Client: How does a nanobody grip a site made mostly of beta strands, where greasy side chains lie among charges, hydroxyls and backbone groups that water already satisfies? My target is a bacterial pyrimidine/purine nucleoside phosphorylase.

Target sequence: MISSNTYFDGNVKSLGYQSATGASTLGVMEAGTYEFATDKHETMNVIEGTMTVLLPESSNWKTFKAGESYQIEANKTFQVKVAEQTSYLCQYK

Starting nanobody: EVQLVESGGGVVQPGGSLRLSCAASGFTVRKYFMSWVRQAPGKGPEWVSSIAAKTDDTLYADSVKGRFTISRDNSKNTLYLQMNSLRPEDTALYYCARDILRGDDATYDYSSQGTLVTVSS

Modelled complex:
């Protein structure tokens, strides 16, 4: 069944589903800052907009645009800045 | 013309506190992500803290969490960094920057000249 998820007081919303490669969430986030925690390995795919990300153990921010992706290992935290509403596909393994 | 002018640096003993100020002109600070960055002697720039545009959302480097506080005063168009419990490893040139969220080669489009903070006994 497709799930509906709300995070950060409504500033991030997603739909969860099962794909051929595993669990996925398709979501949108408001402009702002976020700290995310992972339970599983995640591949974050930017669909529209940009995400400026501080990956685990990095001291430097990196920016990912529409069509780009980044990965985060399980049981980590990472920080995100977005300047505008930004959509993404998150794939779990 | 965009300008960022910082002040408040100096010499302080370990465990001490300093408050840095960064006065902006030519743009409205609240409309942009703003960051503090530091550069220790012989090292590359290190991101310290950011405050989000339009909101009070803040982010901190792990090395300063719980000790430093970023804030802004919109009526004075000024960014602040309150630094408490200072350690010798906090010794660096500190500057404020307008953050364009473009990470790689040009993280910030405008930055201040920098103010030196020295933490030593």
């Amino acid at each position: 069944m497709i799930s509906s998820n709300t995070y950060f007081d409504g500033n991030v919303k997603s739909l969860g589903y099962q794909s051929a490669t595993g669990a996925s969430t398709l979501g949108v986030m408001e402009a702002g800052t976020y700290e995310f925690a992972t339970d599983k390995h995640e591949t974050m795919n930017v669909i529209e907009g940009t995400m400026t990300v501080l990956l685990p153990e990095s001291s430097n921010w990196k920016t990912f645009k529409a069509g780009e992706s980044y990965q985060i290992e399980a049981n980590k935290t990472f920080q995100v800045k977005v300047a505008e509403q930004t959509s993404y596909l998150c794939q779990y393994k | 013309e965009v300008q960022l002018v910082e002040s408040g640096g100096g010499v302080v003993q370990p465990g001490g506190s300093l408050r840095l100020s960064c006065a902006a002109s030519g743009f409205t600070v609240r409309k942009y992500f703003m960051s503090w960055v530091r550069q220790a002697p012989g090292k590359g720039p290190e991101w310290v803290s950011s405050i989000a545009a339009k909101t009070d959302d803040t982010l901190y480097a792990d090395s300063v969490k719980g000790r430093f506080t970023i804030s802004r005063d919109n009526s004075k168009n000024t960014l602040y960094l309150q630094m408490n419990s200072l350690r010798p490893e906090d010794t660096a040139l500190y500057y404020c920057a307008r953050d364009i969220l473009r990470g790689d080669d040009a993280t910030y489009d405008y930055s201040s000249q920098g103010t030196l903070v020295t933490v030593s006994s």

Consultant: It has to cover the nonpolar surface while giving any buried polar group a new partner. All the structures and effects on binding here come from a prediction model, so they are plausible estimates rather than measurements. Numbering is sequential along each chain, not by an antibody scheme.

Client: The first candidate is Phe33Arg. What happens?

Consultant: Binder Phe33 rests against target Gly32, Thr33, Lys81 and Val82. The edit is expected to reduce affinity. No reliable binding arrangement emerges, perhaps because arginine gives up the ring's packing and brings a positive charge near the target's lysine.

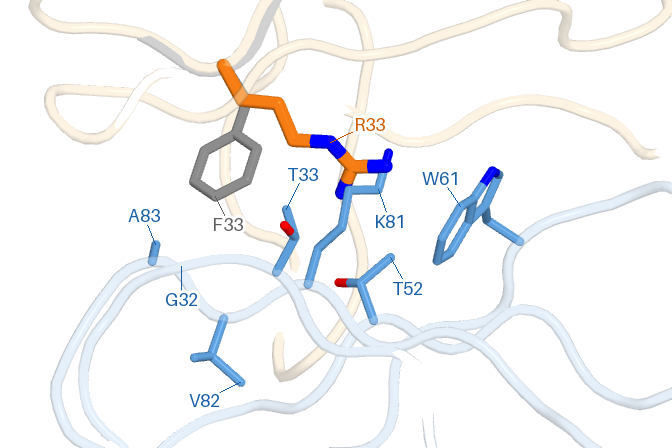
Phe33Arg near target Gly32, Thr33, Lys81 and Val82, with the old side chain gray, the new one orange and target residues blue. Throughout, dashed lines are the polar contacts of just the one model drawn; a bond that most other predictions lack is treated as absent in the text.

Client: What about Ser35Lys with Asp104Asn?

Consultant: Binder Ser35 only grazes target Lys81, and Asp104 brushes target Trp61, Lys62 and Thr63. The pair is expected to reduce affinity, and the binder's placement becomes uncertain. Both edits make the binder more positive near target lysines, a possible cause, but neither can be blamed alone.

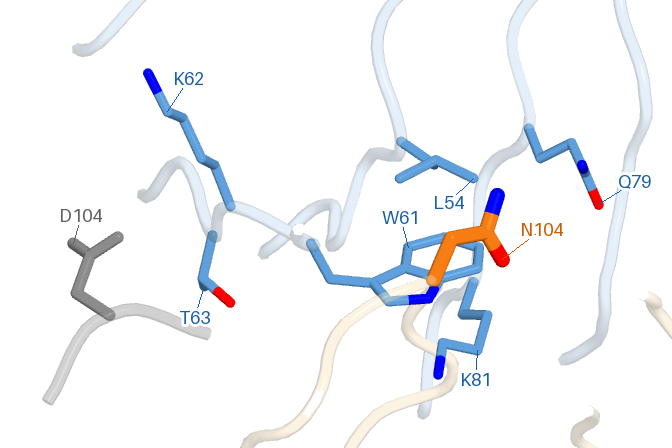
Asp104Asn with target Trp61, Lys62 and Thr63.

Client: And Leu59Ser?

Consultant: Binder Leu59 lies against target Thr33, Trp61, Gln79 and Lys81. Serine is expected to reduce affinity. Its contacts cannot be assigned, but a small polar side chain probably leaves this patch poorly covered.

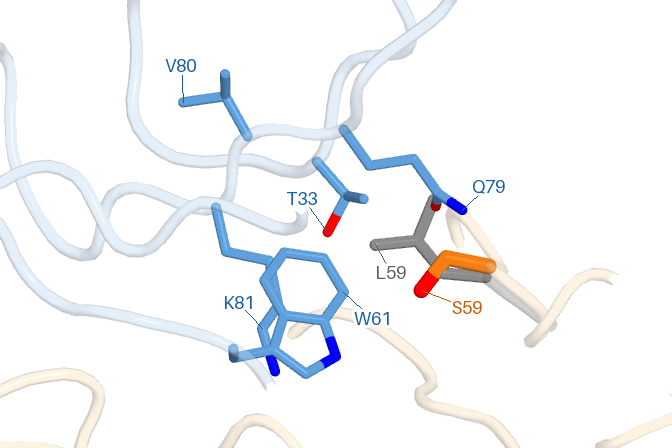
Leu59Ser with target Thr33, Trp61, Gln79 and Lys81.

Client: How does Phe33Leu fare?

Consultant: This replaces the ring lying over target Gly32, Thr33, Lys81 and Val82, and it is expected to reduce affinity. The model settles on no convincing complex. Leucine is still hydrophobic, so the ring's size or flatness may matter.

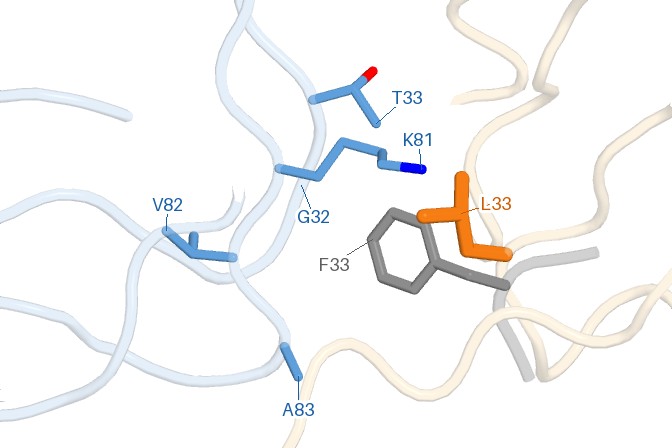
Phe33Leu with target Gly32, Thr33, Lys81 and Val82.

Client: What does Leu59Arg do?

Consultant: It removes the leucine touching target Thr33, Trp61, Gln79 and Lys81. Reduced affinity is expected, with no dependable structure to inspect. A long, positively charged side chain seems a poor substitute for compact nonpolar packing.

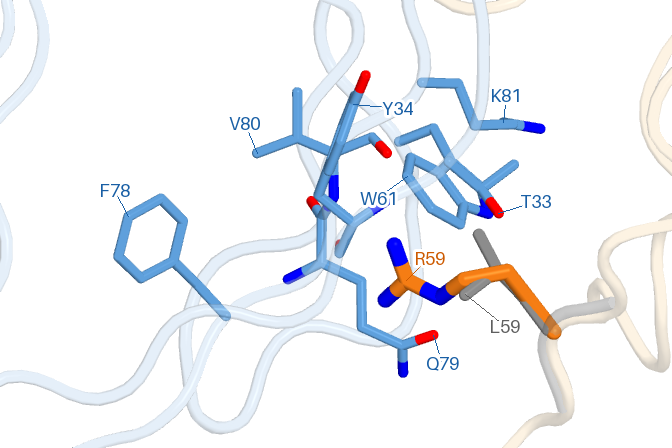
Leu59Arg with target Thr33, Trp61, Gln79 and Lys81.

Client: And Gly103Leu?

Consultant: The backbone of binder Gly103 hydrogen-bonds to target Thr63. Leucine here is expected to reduce affinity, and the bound geometry is unresolved. The loop may need glycine's flexibility or lack room for a side chain.

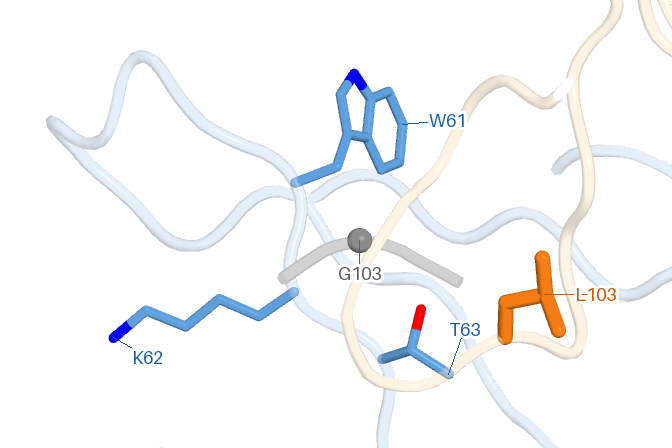
Gly103Leu with target Trp61, Lys62 and Thr63.

Client: Suppose Phe33Met comes with Arg102Glu?

Consultant: Binder Phe33 covers target Gly32, Thr33, Lys81 and Val82, while Arg102 skims target Thr52 and Thr63. Together the edits are expected to reduce affinity, leaving no trustworthy arrangement. Loss of the ring would fit the other results at position 33, though the glutamate's share is unknown.

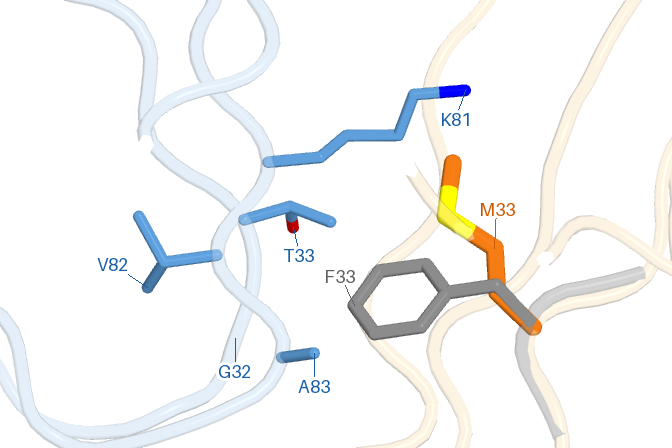
Phe33Met with target Gly32, Thr33, Lys81 and Val82.

Client: What of Ser50Glu with Leu59Ile?

Consultant: Binder Ser50 hydrogen-bonds to target Lys81, and Leu59 meets that lysine and target Thr33, Trp61 and Gln79. This candidate is expected to reduce affinity and cannot be placed with confidence. Glutamate could in principle pair with lysine, but its bulk or isoleucine's different branching may spoil the fit.

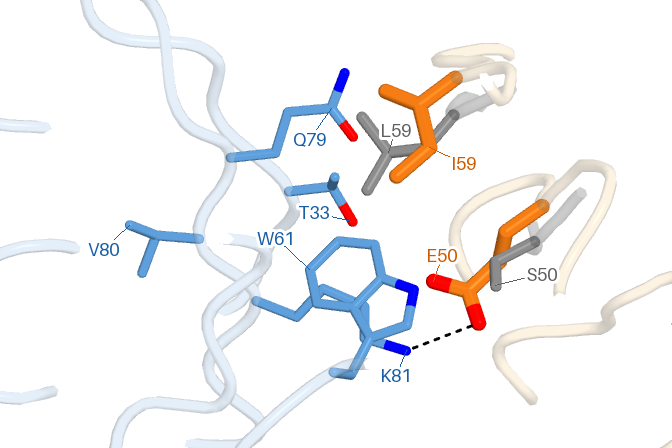
Leu59Ile and Ser50Glu with target Thr33, Trp61, Gln79 and Lys81.

Client: And Asp99Leu?

Consultant: Binder Asp99 forms a salt bridge with target Lys81. The edit is expected to reduce affinity, so the starting design remains the running best. No clear complex is predicted, and I suspect leucine leaves the lysine's charge without a partner.

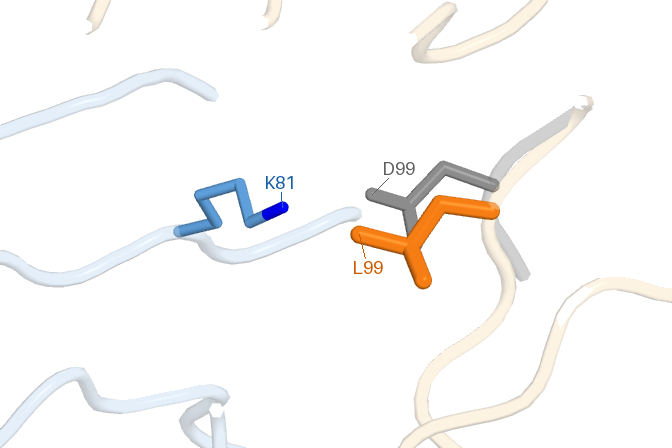
Asp99Leu with target Lys81.

Client: How about Ser50Val with Arg102Asp?

Consultant: Binder Ser50 has its hydrogen bond to target Lys81, and Arg102 lightly touches target Thr52 and Thr63. The pair is expected to enhance affinity greatly, and both edits enter the running best.

The new side chains hardly reach the target: Val50 grazes its Thr33, and Asp102 its Thr63. Elsewhere, binder Thr58 gains a backbone hydrogen bond to target Thr33, while binder Phe33 loses its packing with target Val82, and binder Leu59 with target Lys81. The binder may sit slightly differently, but these contacts do not explain so large a gain or show which edit supplies it.

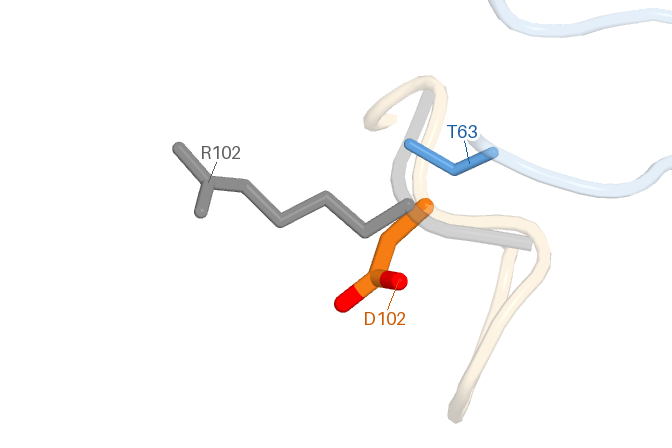
Arg102Asp with target Thr63.

Client: On that background, what do Asp57Ser and Asp104Phe do?

Consultant: Binder Asp57 leans on target Thr33, and Asp104 just reaches target Lys62 and Thr63. Affinity is expected to stay about the same, so neither edit is kept. Binder Ser57 hydrogen-bonds to both the backbone and side chain of target Thr33, binder Ala52 comes against target Gly32, and Phe104 brushes target Thr63. Either the added contacts are worth little or the edits offset each other.

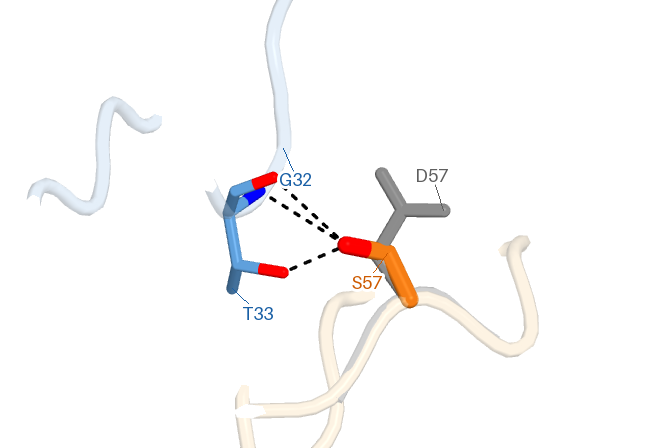
Asp57Ser with target Gly32 and Thr33.

Client: What does Leu59Arg do in the present running best?

Consultant: Here the leucine touches target Thr33, Trp61 and Gln79. Arginine is expected to reduce affinity sharply, and no credible binding mode remains. Its showing in both backgrounds suggests that this patch prefers a nonpolar partner.

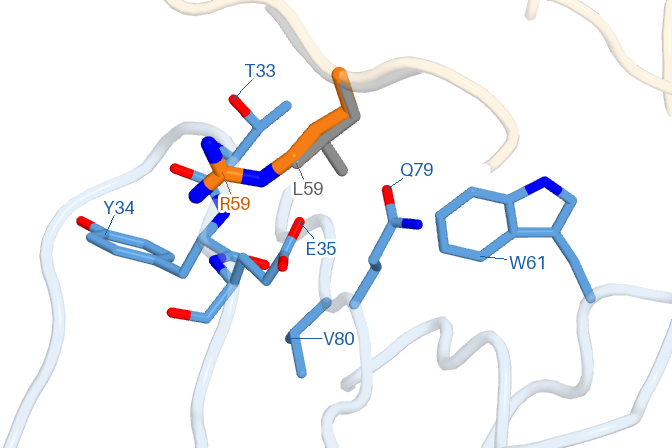
Leu59Arg with target Thr33, Trp61 and Gln79.

Client: And Asp102Leu?

Consultant: Binder Asp102 makes only glancing contact with target Thr63. The edit is expected to reduce affinity. Leu102 gains a backbone hydrogen bond to that threonine, but binder Thr58 loses its bond to target Thr33. Aspartate may therefore help indirectly, through its charge or the loop's shape.

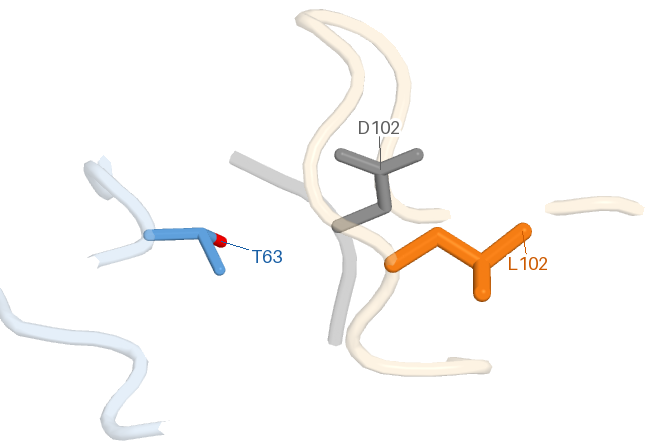
Asp102Leu with target Thr63.

Client: What about Asp57Ser alone?

Consultant: The aspartate rests on target Thr33. Serine is expected to enhance affinity, and it joins the running best. It again hydrogen-bonds to that threonine's backbone and side chain, and binder Ala52 meets target Gly32. A small hydroxyl that can both donate and accept probably suits this strand better than a carboxylate. By comparison, Asp104Phe seems to cancel the benefit in the earlier pair.

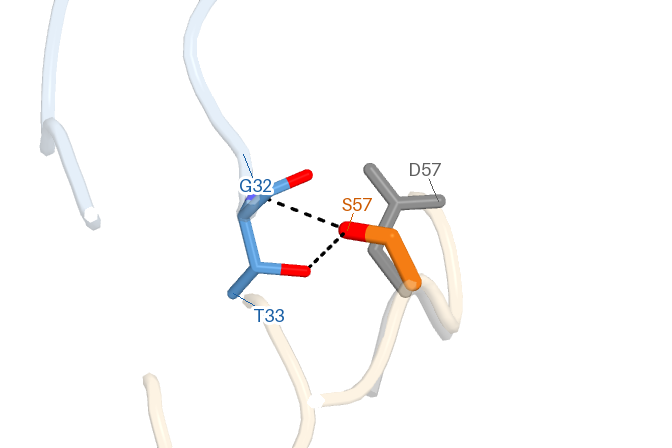
Asp57Ser with target Gly32 and Thr33.

Client: How does Phe33Leu with Leu59Ile compare?

Consultant: Binder Phe33 now covers target Gly32, Thr33 and Ala83, and Leu59 covers target Thr33, Trp61 and Gln79. A large reduction in affinity is expected, with no reliable placement. Both replacements are hydrophobic, which points to shape, although isoleucine's own effect is not isolated.

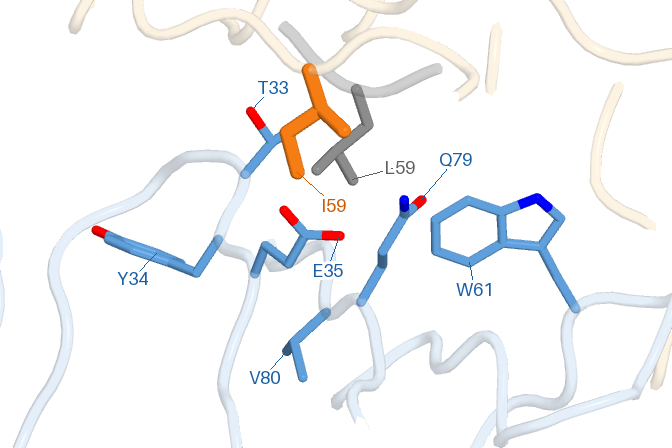
Leu59Ile with target Thr33, Trp61 and Gln79.

Client: And Thr58Asp with Leu101Asn?

Consultant: Binder Thr58 makes a backbone hydrogen bond to target Thr33. Leu101 makes one to target Thr52 and nestles against target Lys81, Val82 and Ala83. These edits are expected to reduce affinity greatly.

Asp58 keeps the backbone bond. Asn101 hydrogen-bonds to target Thr52 and still meets target Lys81, but no longer packs against the valine and alanine, and binder Phe33 loses its packing with target Thr33. Lost nonpolar contact is a likely cause, though the new charge at position 58 could contribute.

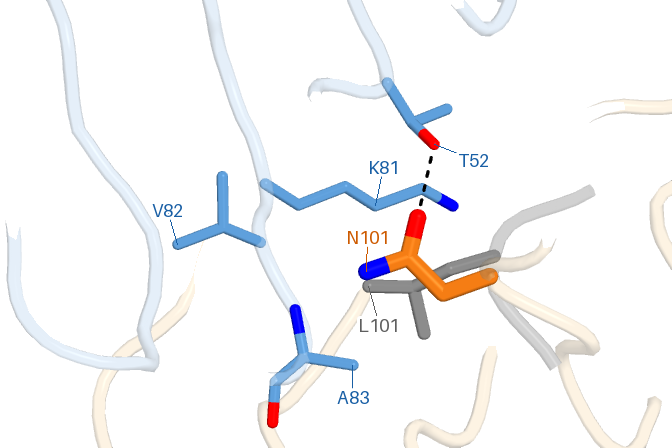
Leu101Asn with target Thr52, Lys81, Val82 and Ala83.

Client: Which design comes out best overall?

Consultant: The one carrying Ser50Val, Asp57Ser and Arg102Asp. Together they are expected to enhance affinity greatly over the start, although confidence in the predicted interface is moderate.

Final nanobody: EVQLVESGGGVVQPGGSLRLSCAASGFTVRKYFMSWVRQAPGKGPEWVSVIAAKTDSTLYADSVKGRFTISRDNSKNTLYLQMNSLRPEDTALYYCARDILDGDDATYDYSSQGTLVTVSS

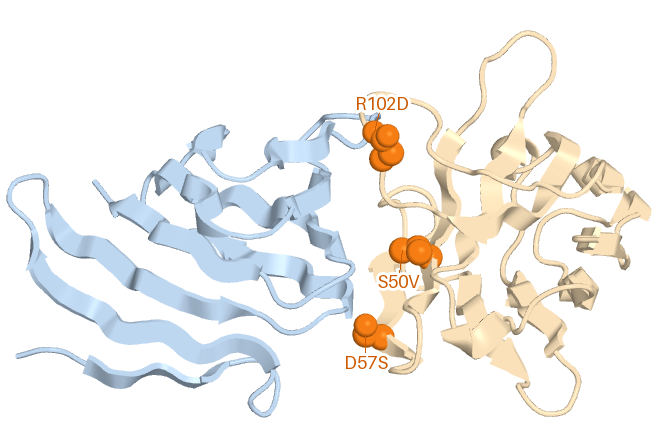
The whole final complex, with the target pale blue, the binder pale orange and side chains that differ from the start as orange spheres.

Client: So what does this target want from a binder?

Consultant: The predictions favor well-shaped nonpolar packing: binder Phe33 over target Gly32, Thr33 and Ala83, Leu59 against target Thr33, Trp61 and Gln79, and probably Leu101 along target Lys81 to Ala83. They also favor an acidic binder Asp99 opposite target Lys81, a small polar Ser57 at target Thr33, and Gly103 beside target Thr63. Binder Val50 and Asp102 are favored as a pair despite little direct contact.

Binder Thr58 and Tyr60 add backbone hydrogen bonds to target Thr33 and Gln79, respectively. Binder Trp47 covers target Leu54 and Trp61, and binder Lys65 pairs with target Glu35, though no candidate tests either.

In the binder, the predictions argue against losing the ring at 33, placing serine or arginine at 59, or putting leucine at 99, 102 or 103. Less directly, they also discourage asparagine at 101 and phenylalanine at 104.